Mutating a helical minibinder against a bacterial carrier domain

The starting design is an 88-residue minibinder that rests its first and third helices against a carrier domain-containing protein from Alphaproteobacteria. The target sequence may be just one domain of that protein.

Target: MTTTLDRICANPLILDLLGAPEAKPDPSLKLVEDFHLDSLDMVELAMALEEEFQVEIPDEDWENAADMSLTQVAELVDRRVAVEQAKVAARAEAVKGR

Starting design: SNNRRRRRRAIRRMFEKLMNIIRRAREIIERFGEESISPEFLELLRILEEYAERFEENPEEFFDENYDELMEDMLPLLLLILRYRRRR

Modelled complex:
């Protein structure tokens, strides 16, 4: 079974941004404090996540980025995937009701 | 020596970021067609391409003298790239 965190840690663009070319980084490590991501890196990370998971992650969701770990990034992605799935289900239901 | 090594890594990393943004911007233009791309996007791309040329010619001097401008121009273009990507 492949988790969201597993997929994040397997994405080569994300690993390159994190400076972690080896296998899985420690998911408790923090984006800013431990991986030293700057504002450009954060936008690049957001783009890579949106591409990998086919979701939109609004800027508001990054409000606490300074304190976010990789585990928390995975949780954020899970929430956005659920939102996207709900949109698809609602759209499908509306089409049926016509 | 340790500071010099760290500085060289920072310079290389910044150049890599610059080139990556330029690459992404060109991909957006190719995908949407230049006529669909905002003038601000095109002007920022032109500026960053000039930075890349100057950076490559004299990396240490360019980095030292232009860091703030580089960051100020790279971020807006990257955000515009994100907006275009989301148009699907």
């Amino acid at each position: 079974m492949t988790t969201t965190l597993d997929r994040i840690c397997a994405n080569p663009l994300i690993l390159d941004l994190l400076g972690a070319p080896e296998a899985k980084p420690d998911p408790s490590l923090k984006l800013v404090e431990d991986f030293h991501l700057d504002s450009l890196d954060m936008v690049e990370l957001a783009m890579a996540l949106e591409e990998e998971f086919q979701v939109e992650i609004p800027d508001e969701d990054w409000e606490n980025a300074a304190d976010m770990s990789l585990t928390q990034v995975a949780e954020l992605v899970d929430r956005r995937v659920a939102v996207e799935q709900a949109k698809v289900a609602a759209r499908a239901e509306a089409v049926k009701g016509r | 020596s340790n500071n010099r090594r760290r500085r060289r890594r920072a310079i290389r990393r910044m150049f890599e970021k610059l080139m990556n943004i330029i690459r992404r911007a060109r991909e957006i233009i190719e995908r949407f067609g230049e006529e669909s791309i905002s003038p601000e996007f095109l002007e920022l791309l032109r500026i960053l391409e000039e930075y890349a040329e100057r950076f490559e010619e004299n990396p240490e001097e360019f980095f030292d003298e232009n860091y703030d401008e580089l960051m100020e121009d790279m971020l807006p273009l990257l955000l515009l790239i994100l907006r275009y990507r989301r148009r699907r």

The site is a mostly acidic helix and its neighboring loops, with a hydrophobic strip formed by target Leu40, Val43 and Met47. The binder's third helix covers the strip with Met71, Met74, Leu75, Leu78, Leu79 and Leu82, while its Arg85 and Arg86 reach target Glu51 and Glu50. From the first helix, Arg13, Lys17, Asn20 and Arg24 meet the target's Asp38, Asp41 and Glu44.

The structures and effects on binding described here are a prediction model's presumably sensible guesses, and none has been measured. Each trial mutates the parent sequence, meaning the best design so far. Mutations always belong to the binder, and their contact partners to the target.

Trial 1. M71Y replaces a methionine lying against target Leu40. R86L removes an arginine that pairs with target Glu50, leans on Glu56 and hydrogen bonds to the Ile57 backbone. Together they are predicted to weaken binding greatly, and no reliable pose emerges. Leucine cannot make arginine's polar contacts, a plausible cause, though the two mutations aren't separated here.

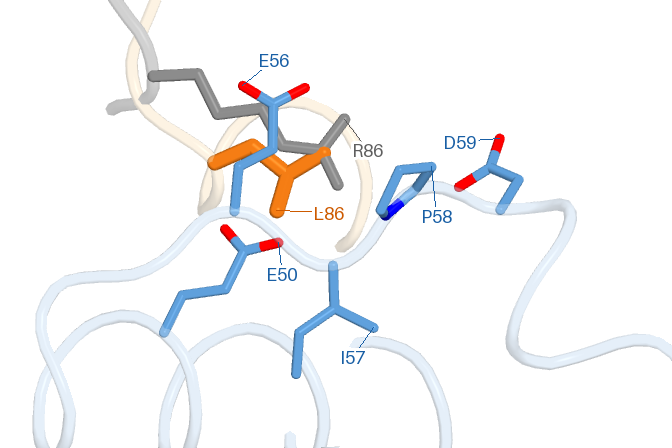
R86L near target Glu50, Glu56 and Ile57, with the variant overlaid on the parent's pose, the old side chain in gray, the new one in orange and target residues in blue. The close-ups each come from a single predicted structure, whose polar contacts are dashed; the description keeps to bonds found in a majority of the models.

Trial 2. M71Y again changes the methionine beside target Leu40, now with R85K, at the arginine paired with target Glu51. The prediction is essentially unchanged, and the parent sequence stays. Tyr71 touches target Asp38 as well as Leu40, and Lys85 preserves the salt bridge. Since tyrosine is tolerated here, R86L looks the likelier culprit in trial 1.

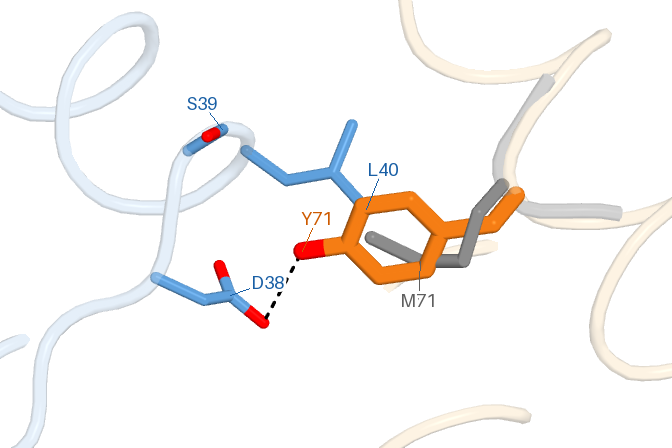
M71Y beside target Asp38, Ser39 and Leu40.

Trial 3. I21R replaces an isoleucine that grazes target Leu40, and L82F enlarges a leucine resting on target Met47. This variant comes out far behind in the prediction. Arg21 touches target Leu40 and pairs with Asp41 and Glu44, and Phe82 meets Glu44 and Met47. But the binder shifts, and its Arg13 and Asn20 lose their bonds to target Asp41 and Glu44. The new contacts seem to come at the expense of the existing fit.

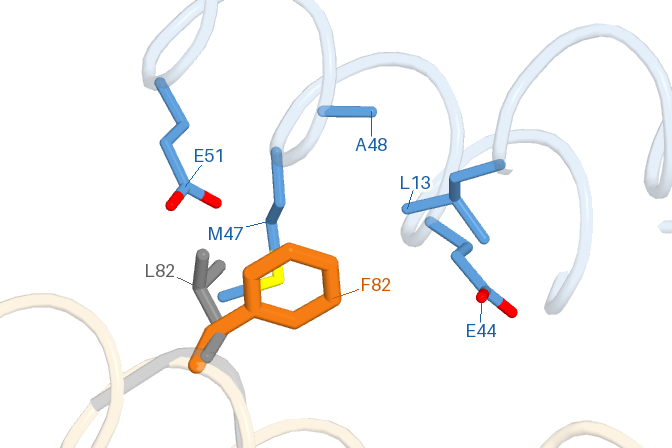
L82F near target Glu44, Met47 and Glu51, with the old binder overlaid on the new pose.

Trial 4. R24W removes an arginine that pairs with target Glu44 and lies against Met47. L78I reshapes a leucine touching target Leu40, Val43, Glu44 and Met47, and R85E reverses the charge facing target Glu51. The combination is expected to hurt badly, and the binder can't be placed with any certainty. Disturbed central packing and an acid facing an acid are both reasonable suspects.

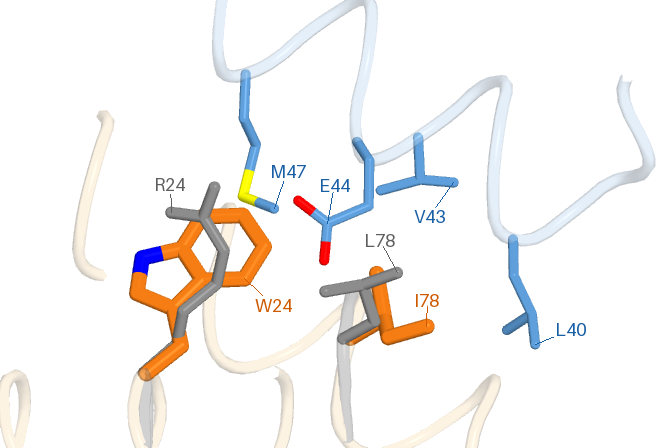
L78I and R24W by target Leu40, Val43, Glu44 and Met47, with the variant overlaid on the parent's pose.

Trial 5. R24A trims away the side chain that reaches target Glu44 and Met47, while L75N puts an amide where leucine touches target Leu40. The pair is predicted to diminish binding sharply, leaving no trustworthy pose. Asparagine is probably a poor cover for the hydrophobic strip, and alanine has nothing to offer a glutamate.

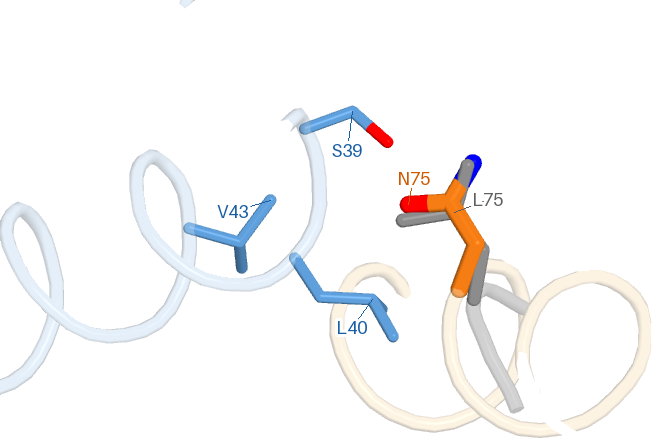
L75N near target Ser39, Leu40 and Val43.

Trial 6. R24Q swaps the arginine on target Glu44 and Met47 for glutamine, while R12E and R88Q change residues with no lasting hold on the target. The variant comes out level in the prediction and is not adopted. Gln24 hydrogen bonds to target Glu44, and the other two remain uninvolved. Position 24 can apparently manage without a charge when it still bonds to that glutamate.

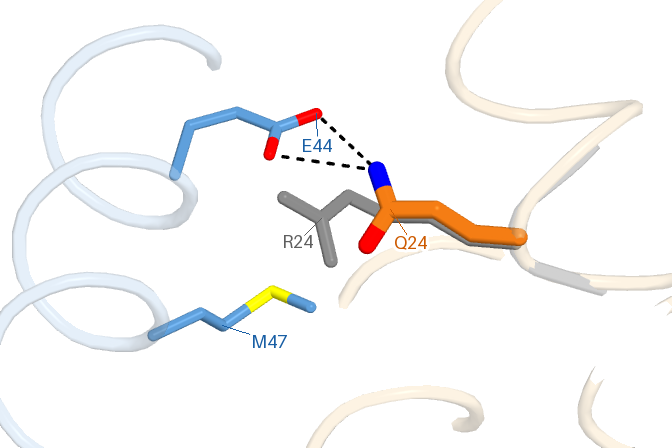
R24Q next to target Glu44 and Met47.

Trial 7. I21L alters the light contact with target Leu40, and R86I replaces the arginine at target Glu50, Glu56 and Ile57. Binding is predicted to weaken severely, and the model settles on no convincing arrangement. As in trial 1, a hydrocarbon now occupies a position facing acids, though I21L may share the blame.

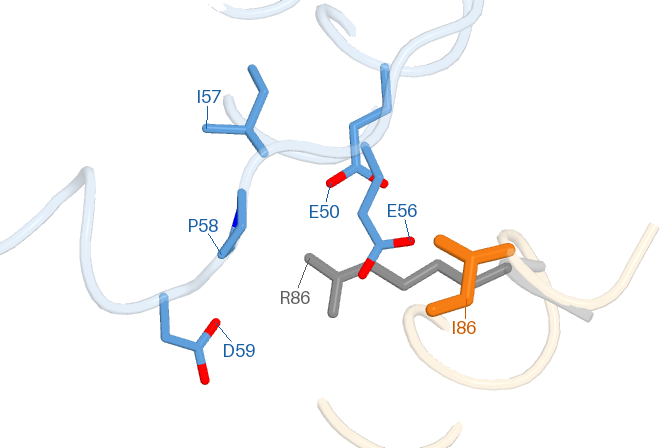
R86I near target Glu50, Glu56 and Ile57, with the variant overlaid on the parent's pose.

Trial 8. M71Y returns at the methionine on target Leu40, this time with L82R, at the leucine on target Met47. The pair is predicted to strengthen binding and becomes the parent sequence. Tyr71 touches target Asp38 and Leu40 and hydrogen bonds to the Ser39 backbone. Arg82 keeps the Met47 contact, forms salt bridges with target Glu50 and Asp59, and bonds to the Ile57 backbone. Binder Arg86 gives up Glu50, pairing instead with target Glu56 and Asp59.

Arginine seems well suited to this border, where its carbon chain can cover methionine and its charged tip can reach acids. Trial 2 hints that L82R matters more than M71Y, but it is not tested alone.

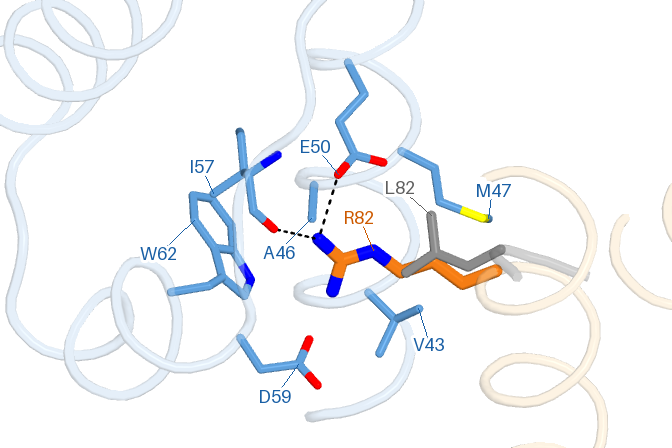
L82R among target Met47, Glu50, Ile57 and Asp59.

Trial 9. R24S shortens the arginine at target Glu44 and Met47, L75T shrinks the leucine on target Ser39 and Leu40, and R82W replaces the arginine spanning target Met47, Glu50, Ile57 and Asp59. In the prediction, the variant falls far behind. Ser24 loses touch with the target, and Thr75 only skims Leu40. Trp82 covers target Val43, Ala46 and Met47 and hydrogen bonds to Glu50, but forms no salt bridge. Binder Asn20, Tyr71 and Arg85 also lose polar contacts, which the broad ring presumably can't make up for.

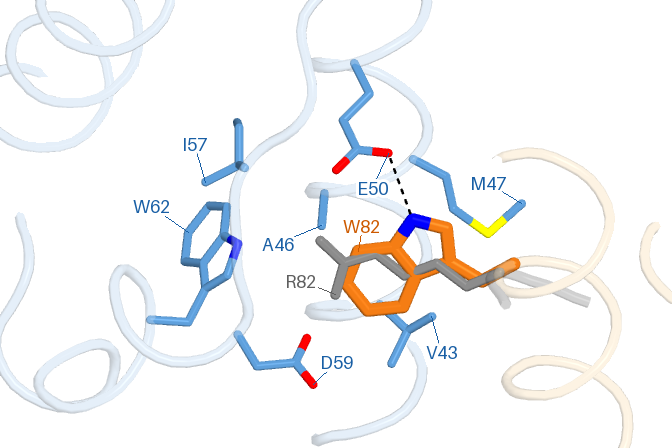
R82W among target Val43, Ala46, Met47 and Glu50.

Trial 10. K17S removes the lysine paired with target Asp38 and Asp41, R24K changes the partner of target Glu44, and L78V shortens the leucine in the middle of the strip. These mutations are expected to hurt a great deal. Ser17 hydrogen bonds to target Glu44 instead, while Lys24 turns to Glu51 and stays on Met47. Val78 reaches only target Leu40 and Val43, and binder Asn20 and Arg85 lose their bonds. Thinner packing and scrambled charge pairs probably both contribute.

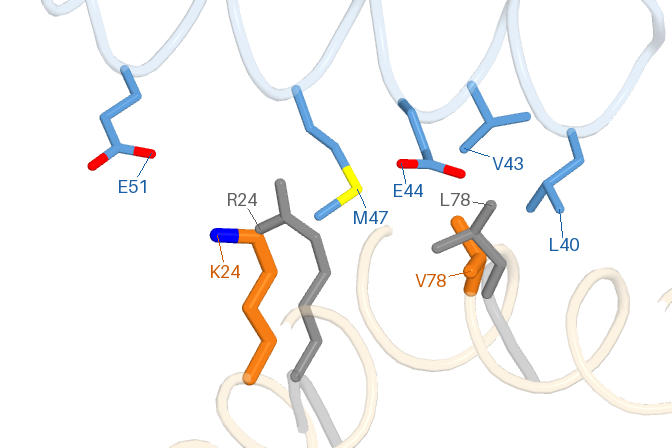
L78V and R24K with target Leu40, Val43, Glu44, Met47 and Glu51.

Trial 11. R13H replaces an arginine that, in the current parent sequence, hydrogen bonds to the backbone of target Leu17. N20S shortens the asparagine bonded to target Glu44. Binding is predicted to diminish. His13 makes no persistent contact, Ser20 merely brushes Glu44, and binder Arg24 slips off target Met47. Both replacements seem too short for the original bonds.

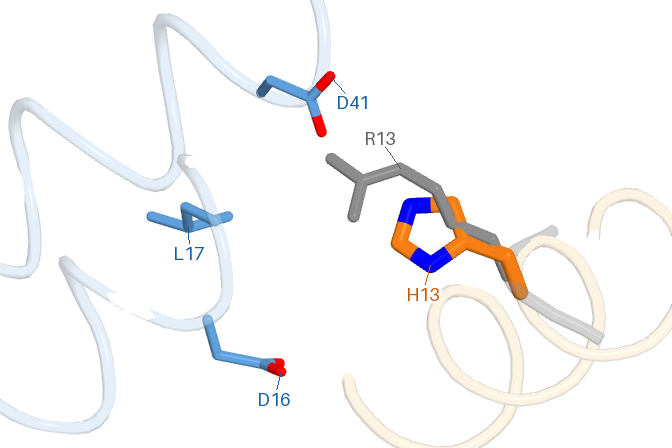
R13H near target Asp16, Leu17 and Asp41.

Trial 12. R24K and R86K put lysines in place of the arginines at target Glu44 and Met47 and at target Glu56, Ile57 and Asp59. M74H changes a methionine touching target Leu40. The result lands well behind the parent sequence in the prediction. His74 still meets Leu40, but Lys24 hardly reaches Glu44. Lys86 pairs with target Glu50 and Glu56 and lacks the backbone bond. Keeping the charge may not preserve arginine's hydrogen bonding geometry, and the more polar histidine could also be costly.

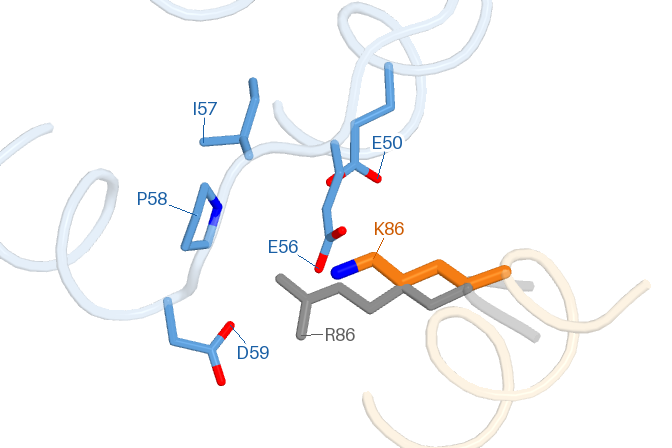
R86K near target Glu50, Glu56, Ile57 and Asp59.

Trial 13. L75E puts an acid in place of the leucine on target Ser39 and Leu40, and L79M changes the leucine on target Val43. A large weakening of binding is predicted. Met79 keeps its contact and binder Arg86 regains target Glu50, but Glu75 makes only glancing contact. A carboxylate over a hydrophobic patch on an already acidic surface is the likelier problem.

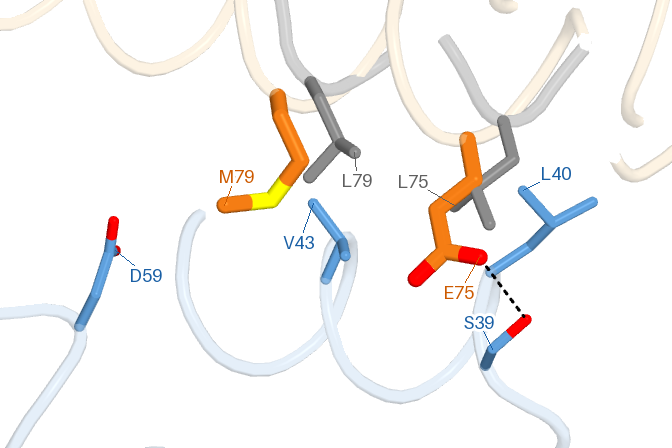
L75E and L79M near target Ser39, Leu40 and Val43.

Trial 14. N20S changes the asparagine bonded to target Glu44, L79E the leucine on target Val43, and R86L the arginine at target Glu56, Ile57 and Asp59. The set is expected to hurt. Ser20 lets go of the target, and binder Arg24 again loses Met47. Glu79 still touches Val43, and Leu86 rests against target Glu50 and Glu56. Lost polar bonds and an added negative charge could each explain the drop.

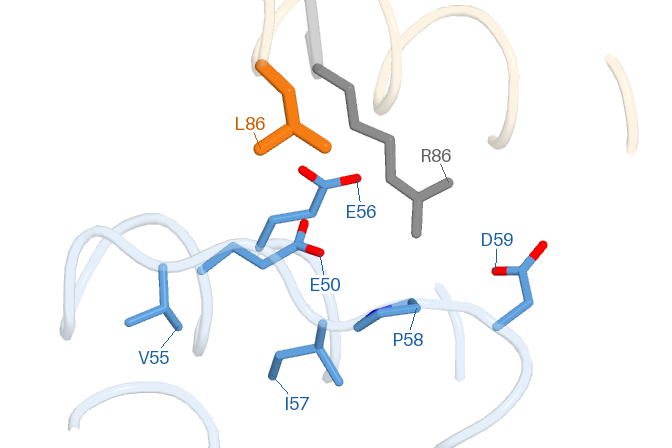
R86L beside target Glu50, Glu56 and Asp59.

Trial 15. Y71D removes the ring at target Asp38, Ser39 and Leu40, and L75M changes the neighboring leucine on Ser39 and Leu40. R85D replaces the arginine on target Met47 and Glu51. The variant comes out behind in the prediction. Met75 extends its contacts to target Val43, but both aspartates make only faint contact, and binder Arg24 loses its grip on Glu44 and Met47. Short acids facing an acidic site look more responsible than the methionine.

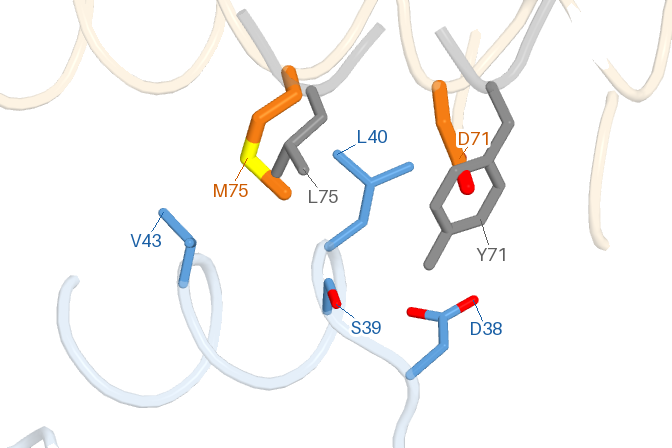
L75M and Y71D by target Asp38, Ser39, Leu40 and Val43.

Trial 16. R24I, R85F and R86Y replace the arginines paired, respectively, with target Glu44, with Glu51, and with Glu56 and Asp59. They are predicted to diminish binding drastically, and no dependable pose is found. Stripping this much positive charge probably leaves the target's acids without partners, though no single mutation can be blamed.

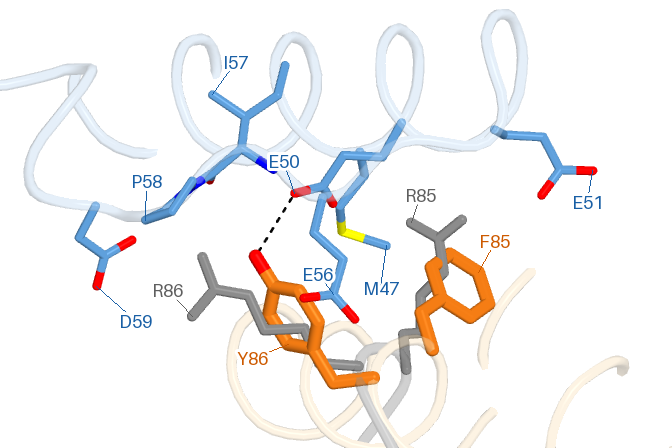
R86Y and R85F near target Met47, Glu50, Glu51, Glu56 and Asp59.

Trial 17. K17R changes the lysine paired with target Asp38 and Asp41, and L79I the leucine on target Val43. Y51D alters a tyrosine on the binder's second helix that has no regular target contact. The trio is predicted to boost binding and becomes the parent sequence. Arg17 keeps the salt bridges and also lies against target Leu40, while binder Asp51 stays out of the interface. Ile79 only grazes Val43, but binder Arg82 now touches target Val43 and Ala46, and Arg86 leans on Glu56. A closer fit of these arginines may be the reason, although the credit can't be divided.

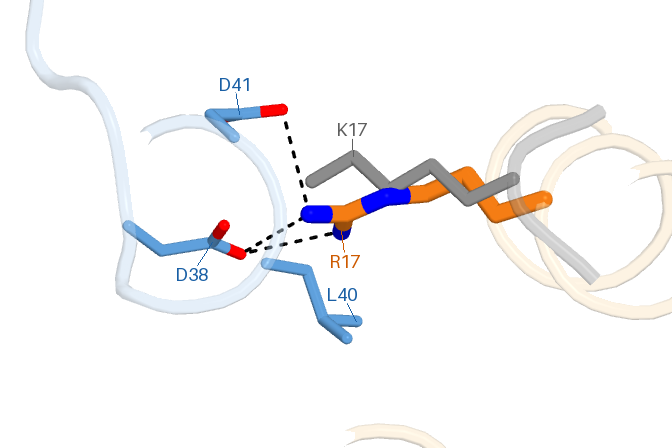
K17R with target Asp38, Leu40 and Asp41.

Trial 18. R6E and N66H change residues that don't consistently touch the target. R86L removes the arginine now resting on target Glu56 and paired with Asp59. The mutations are predicted to weaken binding. Glu6 and His66 remain uninvolved, and Leu86 just brushes target Glu50. The lost salt bridge is the most direct explanation, in line with the other replacements of Arg86.

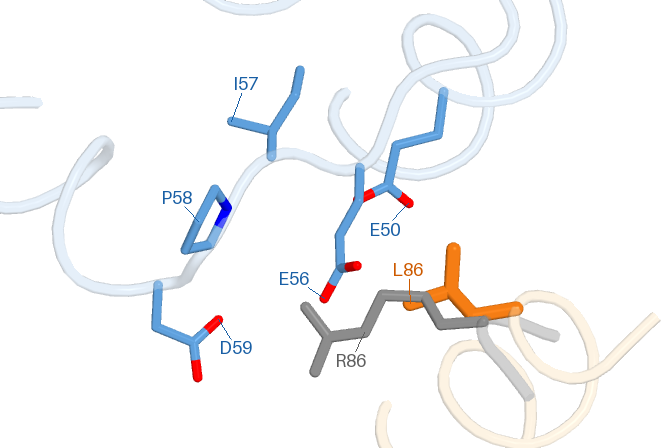
R86L near target Glu50, Glu56 and Asp59.

Trial 19. R6E and R54E reverse two charges, on the binder's first and second helices, neither in sustained contact with the target. No real change in binding is predicted, so the parent sequence stands. Neither glutamate engages the target, which suggests that where a charge sits matters more than the binder's net charge.

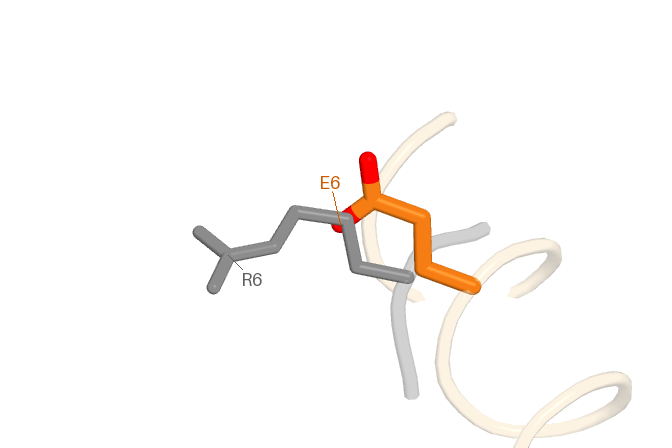
R6E, with no target residue close enough to be drawn.

The best design is the one from trial 17, carrying K17R, Y51D, M71Y, L79I and L82R. It comes out far ahead of the starting design in the prediction, and its interface is modelled with confidence.

Final design: SNNRRRRRRAIRRMFERLMNIIRRAREIIERFGEESISPEFLELLRILEEDAERFEENPEEFFDENYDELYEDMLPLLILIRRYRRRR

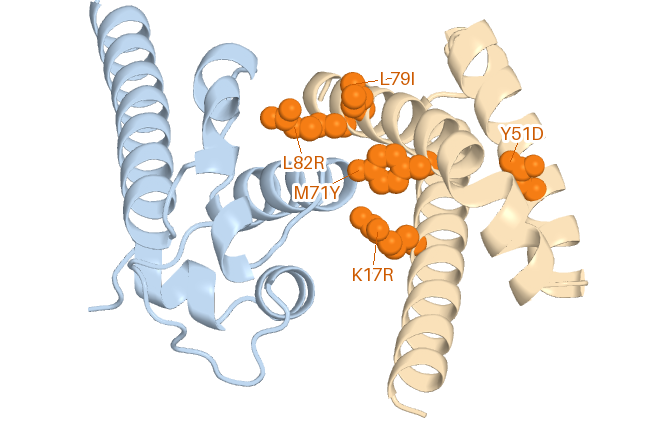
The whole final complex, with the target in pale blue, the binder in pale orange and side chains that differ from the start as orange spheres.

For this target, the predictions favor a hydrophobic center bordered by long, positively charged side chains. Binder Leu78 spans target Leu40, Val43 and Met47, with Met74 and Leu75 helping to cover Leu40. Tyr71 adds a ring and a bond to the target's Ser39 backbone. Position 79 accepts leucine or isoleucine.

At one end of the site, the favored design uses Arg13 and Arg17 against target Asp41, with Arg17 also reaching Asp38. Target Glu44 is held by binder Asn20 and Arg24, where glutamine also seems acceptable. At the other end, binder Arg82 links target Met47 to Glu50, Asp59 and the Ile57 backbone, and Arg86 meets Glu56 and Asp59. Position 85 suits arginine or lysine opposite target Glu51.

The predictions argue against small polar or acidic residues over the hydrophobic strip, acids at binder position 85, shorter side chains at 20 and 78, and replacing Arg86. Lysine is not a dependable stand-in for arginine. Because every trial combines mutations, these preferences are inferences from patterns across the variants.